One glutamate stands apart at this site on the target, a DUF3105 domain-containing protein from Thermoleophilia. It sits in a helix, while the rest of the largely acidic site lies in loops.

Target sequence: MKAAGCKLTDYKGKSREHLTDLSKKVAYDSSPPTQGEHYEVAAEDGAYDDAPDVKELVHALEHGRMVTWVKKSLPEDDRAGLKALFDEDSYQSILTPDTTGMRSQVAASAWTRDPTPNGTGHLLACPKFDDGVYDALRAFKDEYRGNGPEPVP

Starting binder, a helical minibinder of 87 residues: GLTRKERLGSPEAVRLEYLRLLLRLERAVRKYNRTGDPEVYEKVKETMRIMIQELGVAPSEIVEQLEKLEVDVEDAVNRVVKELAAQ

Folding the sequences together gives this model.
């Protein structure tokens, strides 16, 4: 994961609460988020041209999904490469443009169940995009996908 | 055949489907406001038709929720409300 200058950071899970007020702003501990309050509905798996709401994405993290976030300014060829990587193994995975204002060109988040009840958020932040990012994303997926606090198939 | 409400089978399932459709609508309306794409307009219209005609959601509730989400409703959303009311 360090070959591309990527950094892995863990965040203590703070909340699994559902937001009933759709307009409530949430201050997450990271950008992009890895855990926390979220909408009652989860974003569906897949690659998105138009990002789901962040609070839908956080719910998907609780379900054990890996979310890959791509800076909107990333060149089209690099975005196509990330889409190809996503298509290689898209099980319980989401690929989305970033709307959180992240500083990295590519990031990935996952939420794992230990310690209970709120688990641990994991952030892979890659400030620069290069071919090493693909191996970092594969390793992140292998380590964290599918282990969320609310496992859903 | 069965209506969407009947296929969903419970008030809770209907409520979650409403929420899912509302968030999908938000994305589509923002995209239409940005691009003016007629295909996106048709997605806005179909999403609202399902919410209003199949789930029984009042058009004013949809407008209110989109306004809370700071979505501009003056173009596509208001036009669709008028078009569906004319059917």
């Amino acid at each position: 994961m360090k070959a591309a200058g990527c950094k892995l950071t863990d965040y203590k899970g703070k909340s699994r609460e559902h937001l009933t007020d759709l307009s409530k702003k949430v201050a997450y501990d990271s950008s992009p988020p890895t855990q926390g309050e979220h909408y009652e509905v989860a974003a569906e798996d897949g690659a998105y041209d138009d990002a789901p709401d962040v609070k839908e994405l956080v719910h998907a993290l609780e379900h054990g999904r890996m979310v890959t976030w791509v800076k909107k300014s990333l060149p089209e060829d690099d975005r196509a490469g990330l889409k190809a990587l996503f298509d290689e193994d898209s099980y319980q995975s989401i690929l989305t443009p970033d709307t959180t204002g992240m500083r990295s060109q590519v990031a990935a988040s996952a939420w794992t169940r230990d310690p209970t009840p709120n688990g641990t958020g994991h952030l892979l932040a890659c400030p620069k995009f290069d071919d090493g990012v693909y191996d970092a994303l594969r390793a992140f997926k292998d380590e964290y996908r599918g282990n969320g606090p609310e496992p859903v198939p | 055949g069965l209506t969407r409400k009947e296929r969903l089978g419970s008030p809770e399932a209907v409520r979650l489907e409403y929420l899912r459709l509302l968030l999908r609508l938000e994305r589509a309306v923002r995209k239409y406001n940005r691009t003016g794409d007629p295909e996106v307009y048709e997605k806005v219209k179909e999403t609202m038709r399902i919410m209003i005609q199949e789930l029984g959601v009042a058009p004013s509730e949809i407008v209110e929720q989109l306004e809370k989400l700071e979505v501009d409703v003056e173009d596509a959303v208001n036009r669709v409300v008028k078009e569906l009311a004319a059917q």

All structures and binding outcomes here are computed, not measured. Each mutant is made from the baseline, the best design up to that point, and compared with it.

## Position 26

Q: Binder Glu26, in helix 2, lies near the like charge of target Asp53. Is the Glu26Pro mutant predicted to hold onto the target as well as before?

A: No, it is predicted to hold on far less well, and no reliable bound arrangement emerges. Proline removes the charge but lacks the backbone NH a helix needs, so it probably distorts the main binding helix.

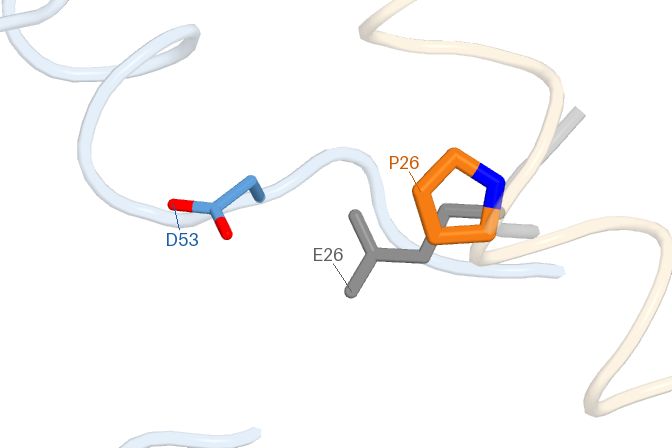
Glu26Pro near target Asp53, laid onto the baseline pose, with the old side chain gray, the new one orange and target residues blue. Dashes in these pictures mark polar contacts in a single prediction; the text counts only contacts that most of the models share.

## Position 80

Q: Binder Val80, in helix 5, has no lasting contact with the target. Val80Ala would impair predicted recognition: true?

A: Not true; predicted recognition stays steady. Alanine makes no contact either, and the baseline keeps valine.

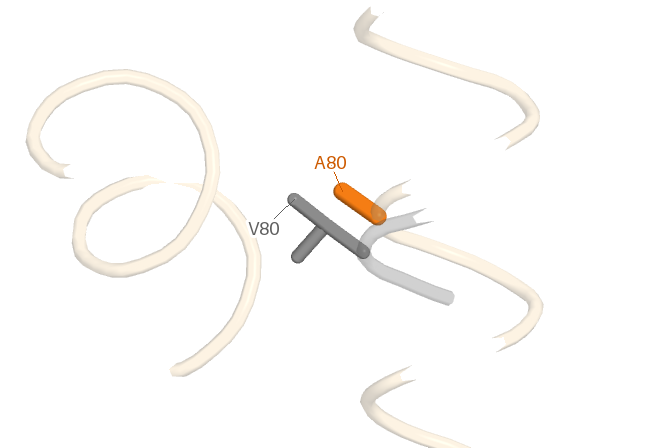
Val80Ala, with no target residue near enough to show.

## Positions 19, 22 and 68

Q: Binder Leu19 rests against target Leu22 and Val41. The binder's own Leu22 grazes target Leu22, and its Lys68 grazes target Ser23. Before I order Leu19Ile/Leu22Phe/Lys68Glu, should I expect better or worse binding?

A: Worse; predicted binding drops sharply, and the complex cannot be modelled with confidence. Reshaped hydrophobic side chains may fit poorly, or another negative charge may be unwelcome on an acidic target. These effects cannot be separated.

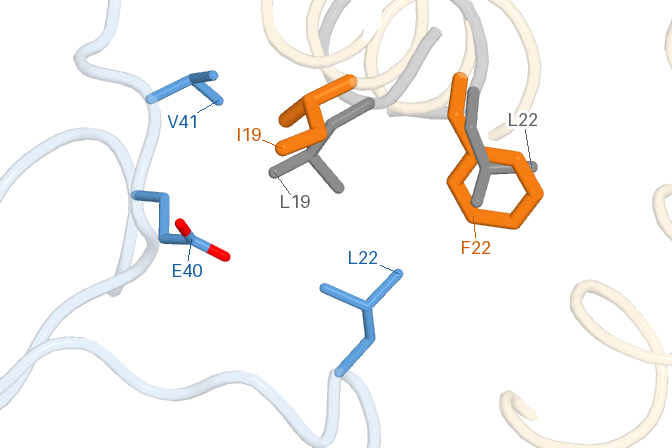
Leu19Ile and Leu22Phe on the baseline pose, with target Leu22, Glu40 and Val41.

## Positions 22 and 23

Q: Binder Leu22 only brushes target Leu22, while binder Leu23 lies against target Tyr39 and Glu56. What does Leu22Met/Leu23Gln do to predicted binding?

A: It weakens predicted binding and leaves the binder's placement uncertain. Polar glutamine may cover the tyrosine ring less well than leucine, though methionine could also contribute.

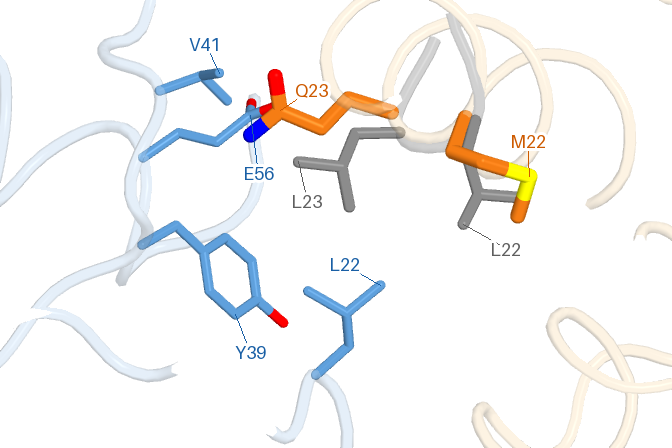
Leu23Gln and Leu22Met on the baseline pose, with target Leu22, Tyr39, Val41 and Glu56.

## Position 65

Q: Binder Gln65, in helix 4, makes glancing contact with target Leu22. Can you tell me whether predicted binding gets worse or better with Gln65Leu?

A: Much worse, most likely, with no dependable model of the complex. Two leucines might seem a natural match, and so light an original contact does not explain the loss.

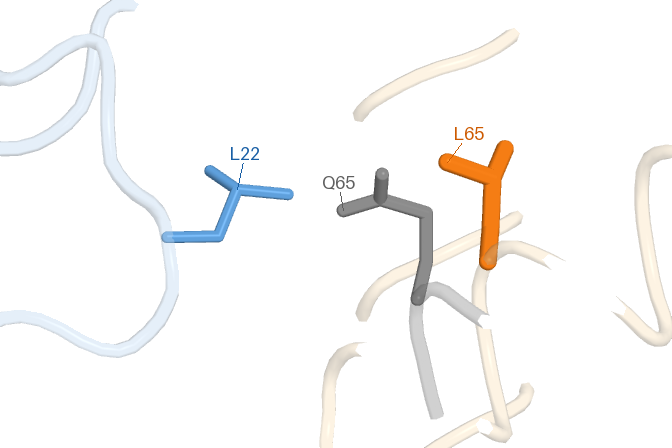
Gln65Leu beside target Leu22.

## Position 27

Q: Binder Arg27, in helix 2, leans on target Pro52 and forms a salt bridge with target Glu56. Is Arg27Phe expected to hold on as well as the baseline?

A: No, its predicted hold is far weaker, and it finds no convincing position. Phenylalanine offers a surface for packing but no charge, which probably suits this cluster of carboxylates poorly.

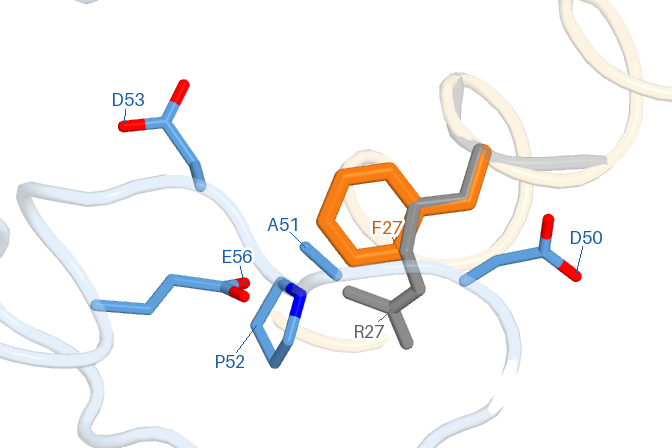
Arg27Phe on the baseline pose, with target Asp50, Ala51, Pro52, Asp53 and Glu56.

## Positions 15 and 23

Q: Binder Arg15 forms a salt bridge with target Glu40, and binder Leu23 contacts target Tyr39 and Glu56. Arg15Lys/Leu23Ile would impair predicted recognition: true?

A: True, predicted recognition is badly impaired, and the docking is unreliable. Both substitutions preserve chemical class, so geometry may matter: lysine has less reach than arginine, and isoleucine branches closer to the backbone than leucine. Either could be responsible.

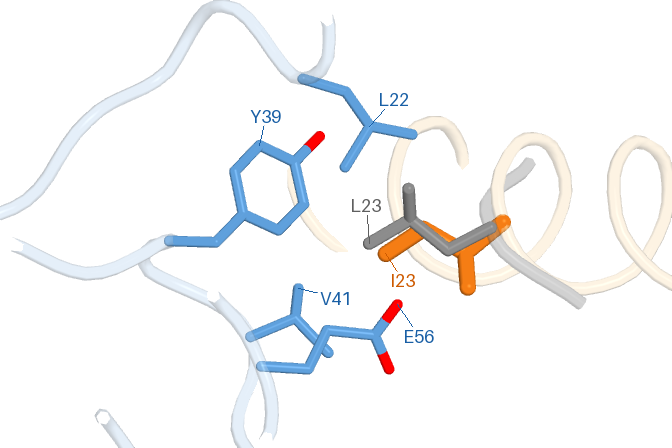
Leu23Ile with target Leu22, Tyr39, Val41 and Glu56.

## Positions 15, 31 and 69

Q: Binder Arg15 pairs with target Glu40, Lys31 lies against target Asp50 in a salt bridge, and Leu69 contacts target Leu22. If I order Arg15Pro/Lys31Met/Leu69Met, should I expect better or worse binding?

A: Far worse by prediction, with no trustworthy complex. The charges behind both salt bridges disappear and a proline enters helix 2. Any of this could hurt, and methionine at 69 cannot be judged separately.

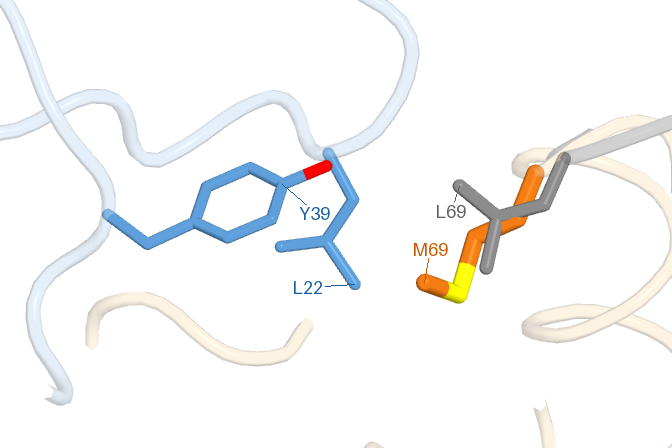
Leu69Met on the baseline pose, with target Leu22 and Tyr39.

## Positions 19, 31 and 34

Q: Binder Leu19 contacts target Leu22 and Val41, while binder Lys31 and Arg34 both form salt bridges with target Asp50. What does Leu19Met/Lys31Glu/Arg34Lys do to predicted binding?

A: It greatly weakens predicted binding, and no clear binding mode remains. Glutamate at 31 would turn attraction to Asp50 into repulsion, a plausible cause, though it is not tested alone.

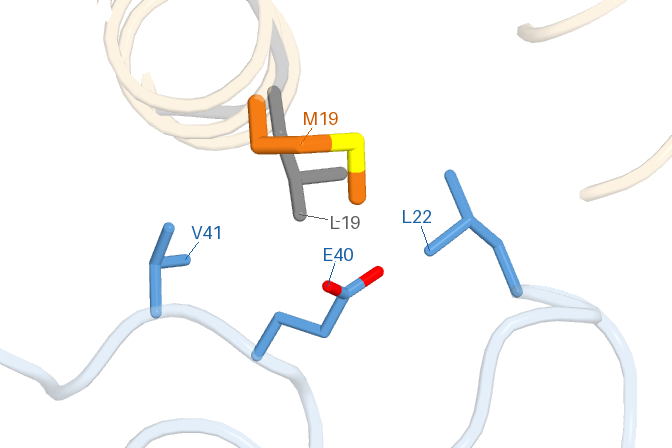
Leu19Met on the baseline pose, with target Leu22, Glu40 and Val41.

## Positions 73 and 81

Q: Binder Val73, in a loop, and Val81, in helix 5, make no regular contact with the target. Does predicted binding get worse or better with Val73Thr/Val81Ile?

A: Most likely neither. The new side chains also stay clear of the target, and the baseline is unchanged.

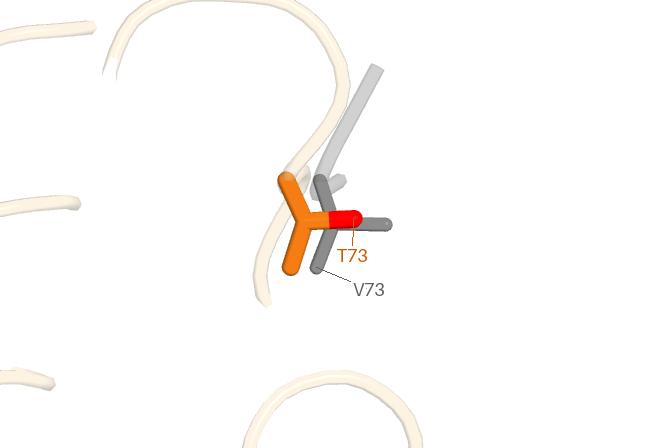
Val73Thr, with no target residue within drawing range.

## Positions 68 and 69

Q: In helix 4, binder Lys68 skims target Ser23, and Leu69 sits against target Leu22. Is Lys68Thr/Leu69Val predicted to keep its hold?

A: No, the predicted hold is much poorer and the bound position doubtful. Both replacements are shorter and branch near the backbone, so together they may lose reach and unsettle the helix.

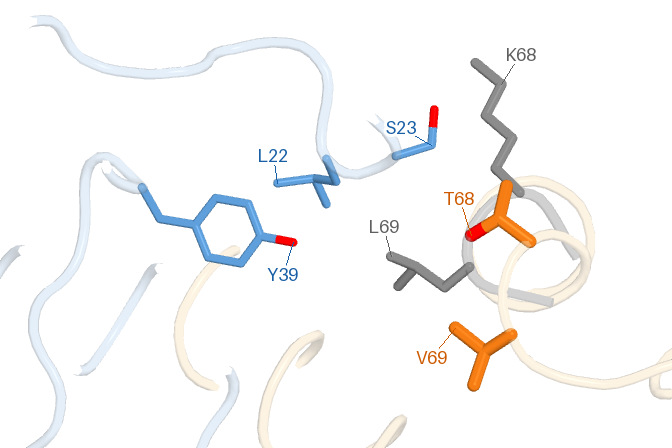
Leu69Val and Lys68Thr on the baseline pose, with target Leu22, Ser23 and Tyr39.

## Position 28

Q: Binder Ala28 belongs to helix 2 but does not consistently touch the target. Ala28Leu would impair predicted recognition: true?

A: Not true; predicted recognition is about the same. Leucine gains no contact, suggesting that this position points away from the interface. The baseline keeps alanine.

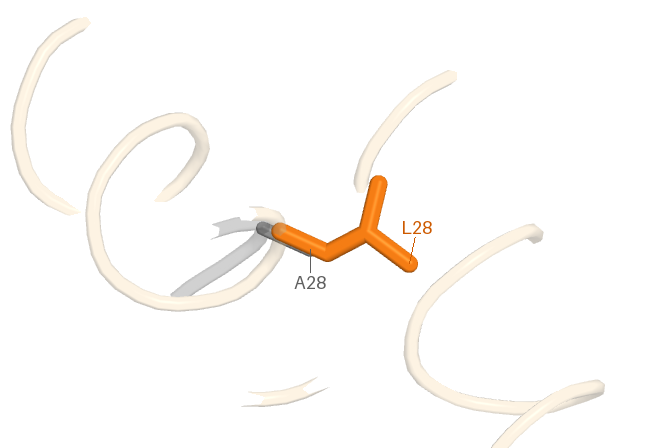
Ala28Leu, with no target residue close enough to appear.

## Positions 4 and 18

Q: Neither binder Arg4, in helix 1, nor Tyr18, in helix 2, has a stable target contact. I am considering Arg4Leu/Tyr18Phe; should I expect better or worse binding?

A: Better; predicted binding improves, and this mutant becomes the baseline. Neither new residue engages the target, so contacts do not explain the gain. The more hydrophobic pair might help the binder's own packing.

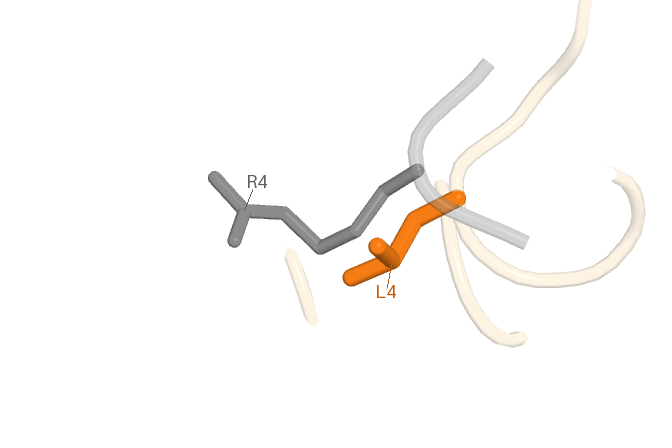
Arg4Leu, with no target residue nearby to draw.

## Positions 27 and 65

Q: Binder Arg27 now rests on target Asp50 and still pairs with target Glu56, while binder Gln65 brushes target Leu22. What does Arg27Leu/Gln65Phe do to predicted binding?

A: It weakens predicted binding severely, leaving no credible bound model. The two effects are entangled, but the result agrees with the earlier single substitutions, where hydrophobic replacements fare badly at each position.

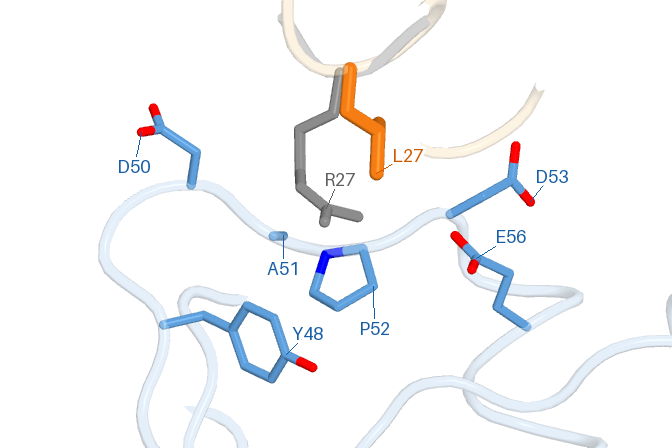
Arg27Leu on the baseline pose, with target Tyr48, Asp50, Pro52, Asp53 and Glu56.

## Position 26 again

Q: Binder Glu26 still sits near the negative charge of target Asp53. Can you tell me whether predicted binding gets worse or better with Glu26Gln?

A: Much better, most likely, and the substitution joins the baseline. Gln26 lies against Asp53 and hydrogen-bonds to it. Elsewhere, binder Lys68 settles against target Leu22 and Ser23, and binder Leu69 reaches target Tyr39. The amide probably replaces repulsion with attraction while, unlike proline, preserving the helix.

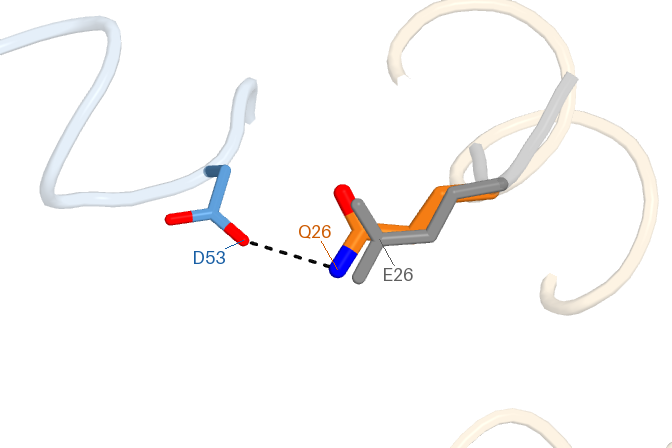
Glu26Gln beside target Asp53.

## Positions 67, 68 and 69

Q: Binder Glu67 has no persistent target contact, Lys68 lies against target Leu22 and Ser23, and Leu69 against target Leu22 and Tyr39. Is Glu67Ile/Lys68Ala/Leu69Phe expected to hold on as well as before?

A: No, it is predicted to hold on far less well. None of the new residues keeps a contact. Binder Leu19 also loses touch with target Glu40, and Gln26 loses its packing and hydrogen bond with Asp53. Altering helix 4 seems to shift the wider interface, though no single substitution can be blamed.

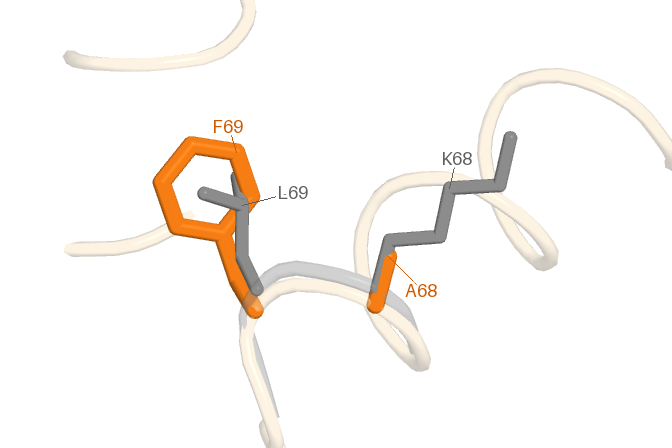
Leu69Phe and Lys68Ala, with the old binder laid onto the new pose and no target residue close enough to draw.

## Positions 16, 51 and 80

Q: Binder Leu16 rests against target Glu40, while binder Met51, in helix 3, and Val80 make no lasting contact. Leu16Ile/Met51Ile/Val80Ala would impair predicted recognition: true?

A: Not true; predicted recognition improves, and all three substitutions are kept. Ile16 still contacts Glu40, and the other two remain off the interface, so the contacts offer no clear reason. Val80Ala alone is neutral on an earlier baseline, which hints at the isoleucines without singling out either.

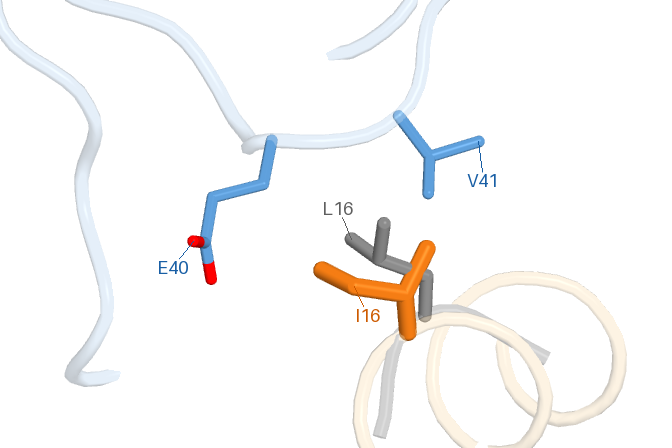
Leu16Ile with target Glu40 and Val41.

## What the target wants

The best design carries Arg4Leu/Leu16Ile/Tyr18Phe/Glu26Gln/Met51Ile/Val80Ala. It is predicted to bind far better than the starting binder, with a confidently modelled interface.

Final sequence: GLTLKERLGSPEAVRIEFLRLLLRLQRAVRKYNRTGDPEVYEKVKETMRIIIQELGVAPSEIVEQLEKLEVDVEDAVNRAVKELAAQ

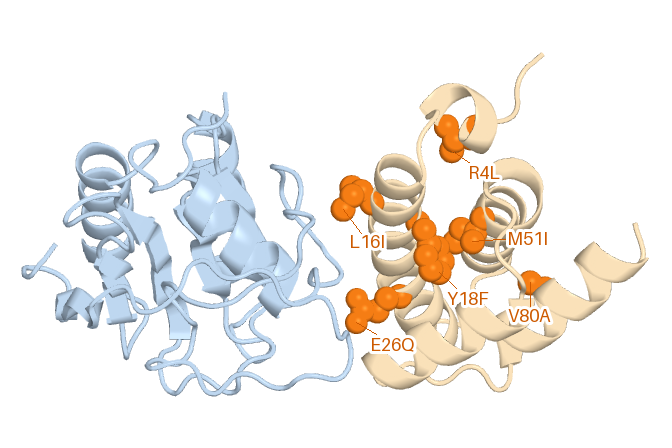
The final complex, with the target pale blue, the binder pale orange and the side chains that differ from the start as orange spheres.

The predictions favor an intact helix 2 that presents positive side chains to the target's acids. Binder Arg15 pairs with target Glu40, Arg24 with Glu44, and Lys31 and Arg34 with Asp50. Position 27 favors arginine, although in the final model it lies against target Tyr48 and Asp50 without its earlier salt bridge. Opposite target Asp53, position 26 favors a neutral hydrogen-bond donor, and glutamine there is the clearest single gain.

Hydrophobic packing completes the fit, with binder Leu19 on target Leu22 and Val41, Leu23 on target Tyr39, and Leu69 on target Leu22 and Tyr39. Binder Gln65 and Lys68 also rest on target Leu22, and Glu70 pairs with target Lys25.

The predictions argue against proline in helix 2, acids facing target Asp50 or Asp53, and hydrophobic replacements at 27 or 65. They also favor keeping leucine at 19, 23 and 69 and lysine at 68, though that evidence comes only from combined substitutions.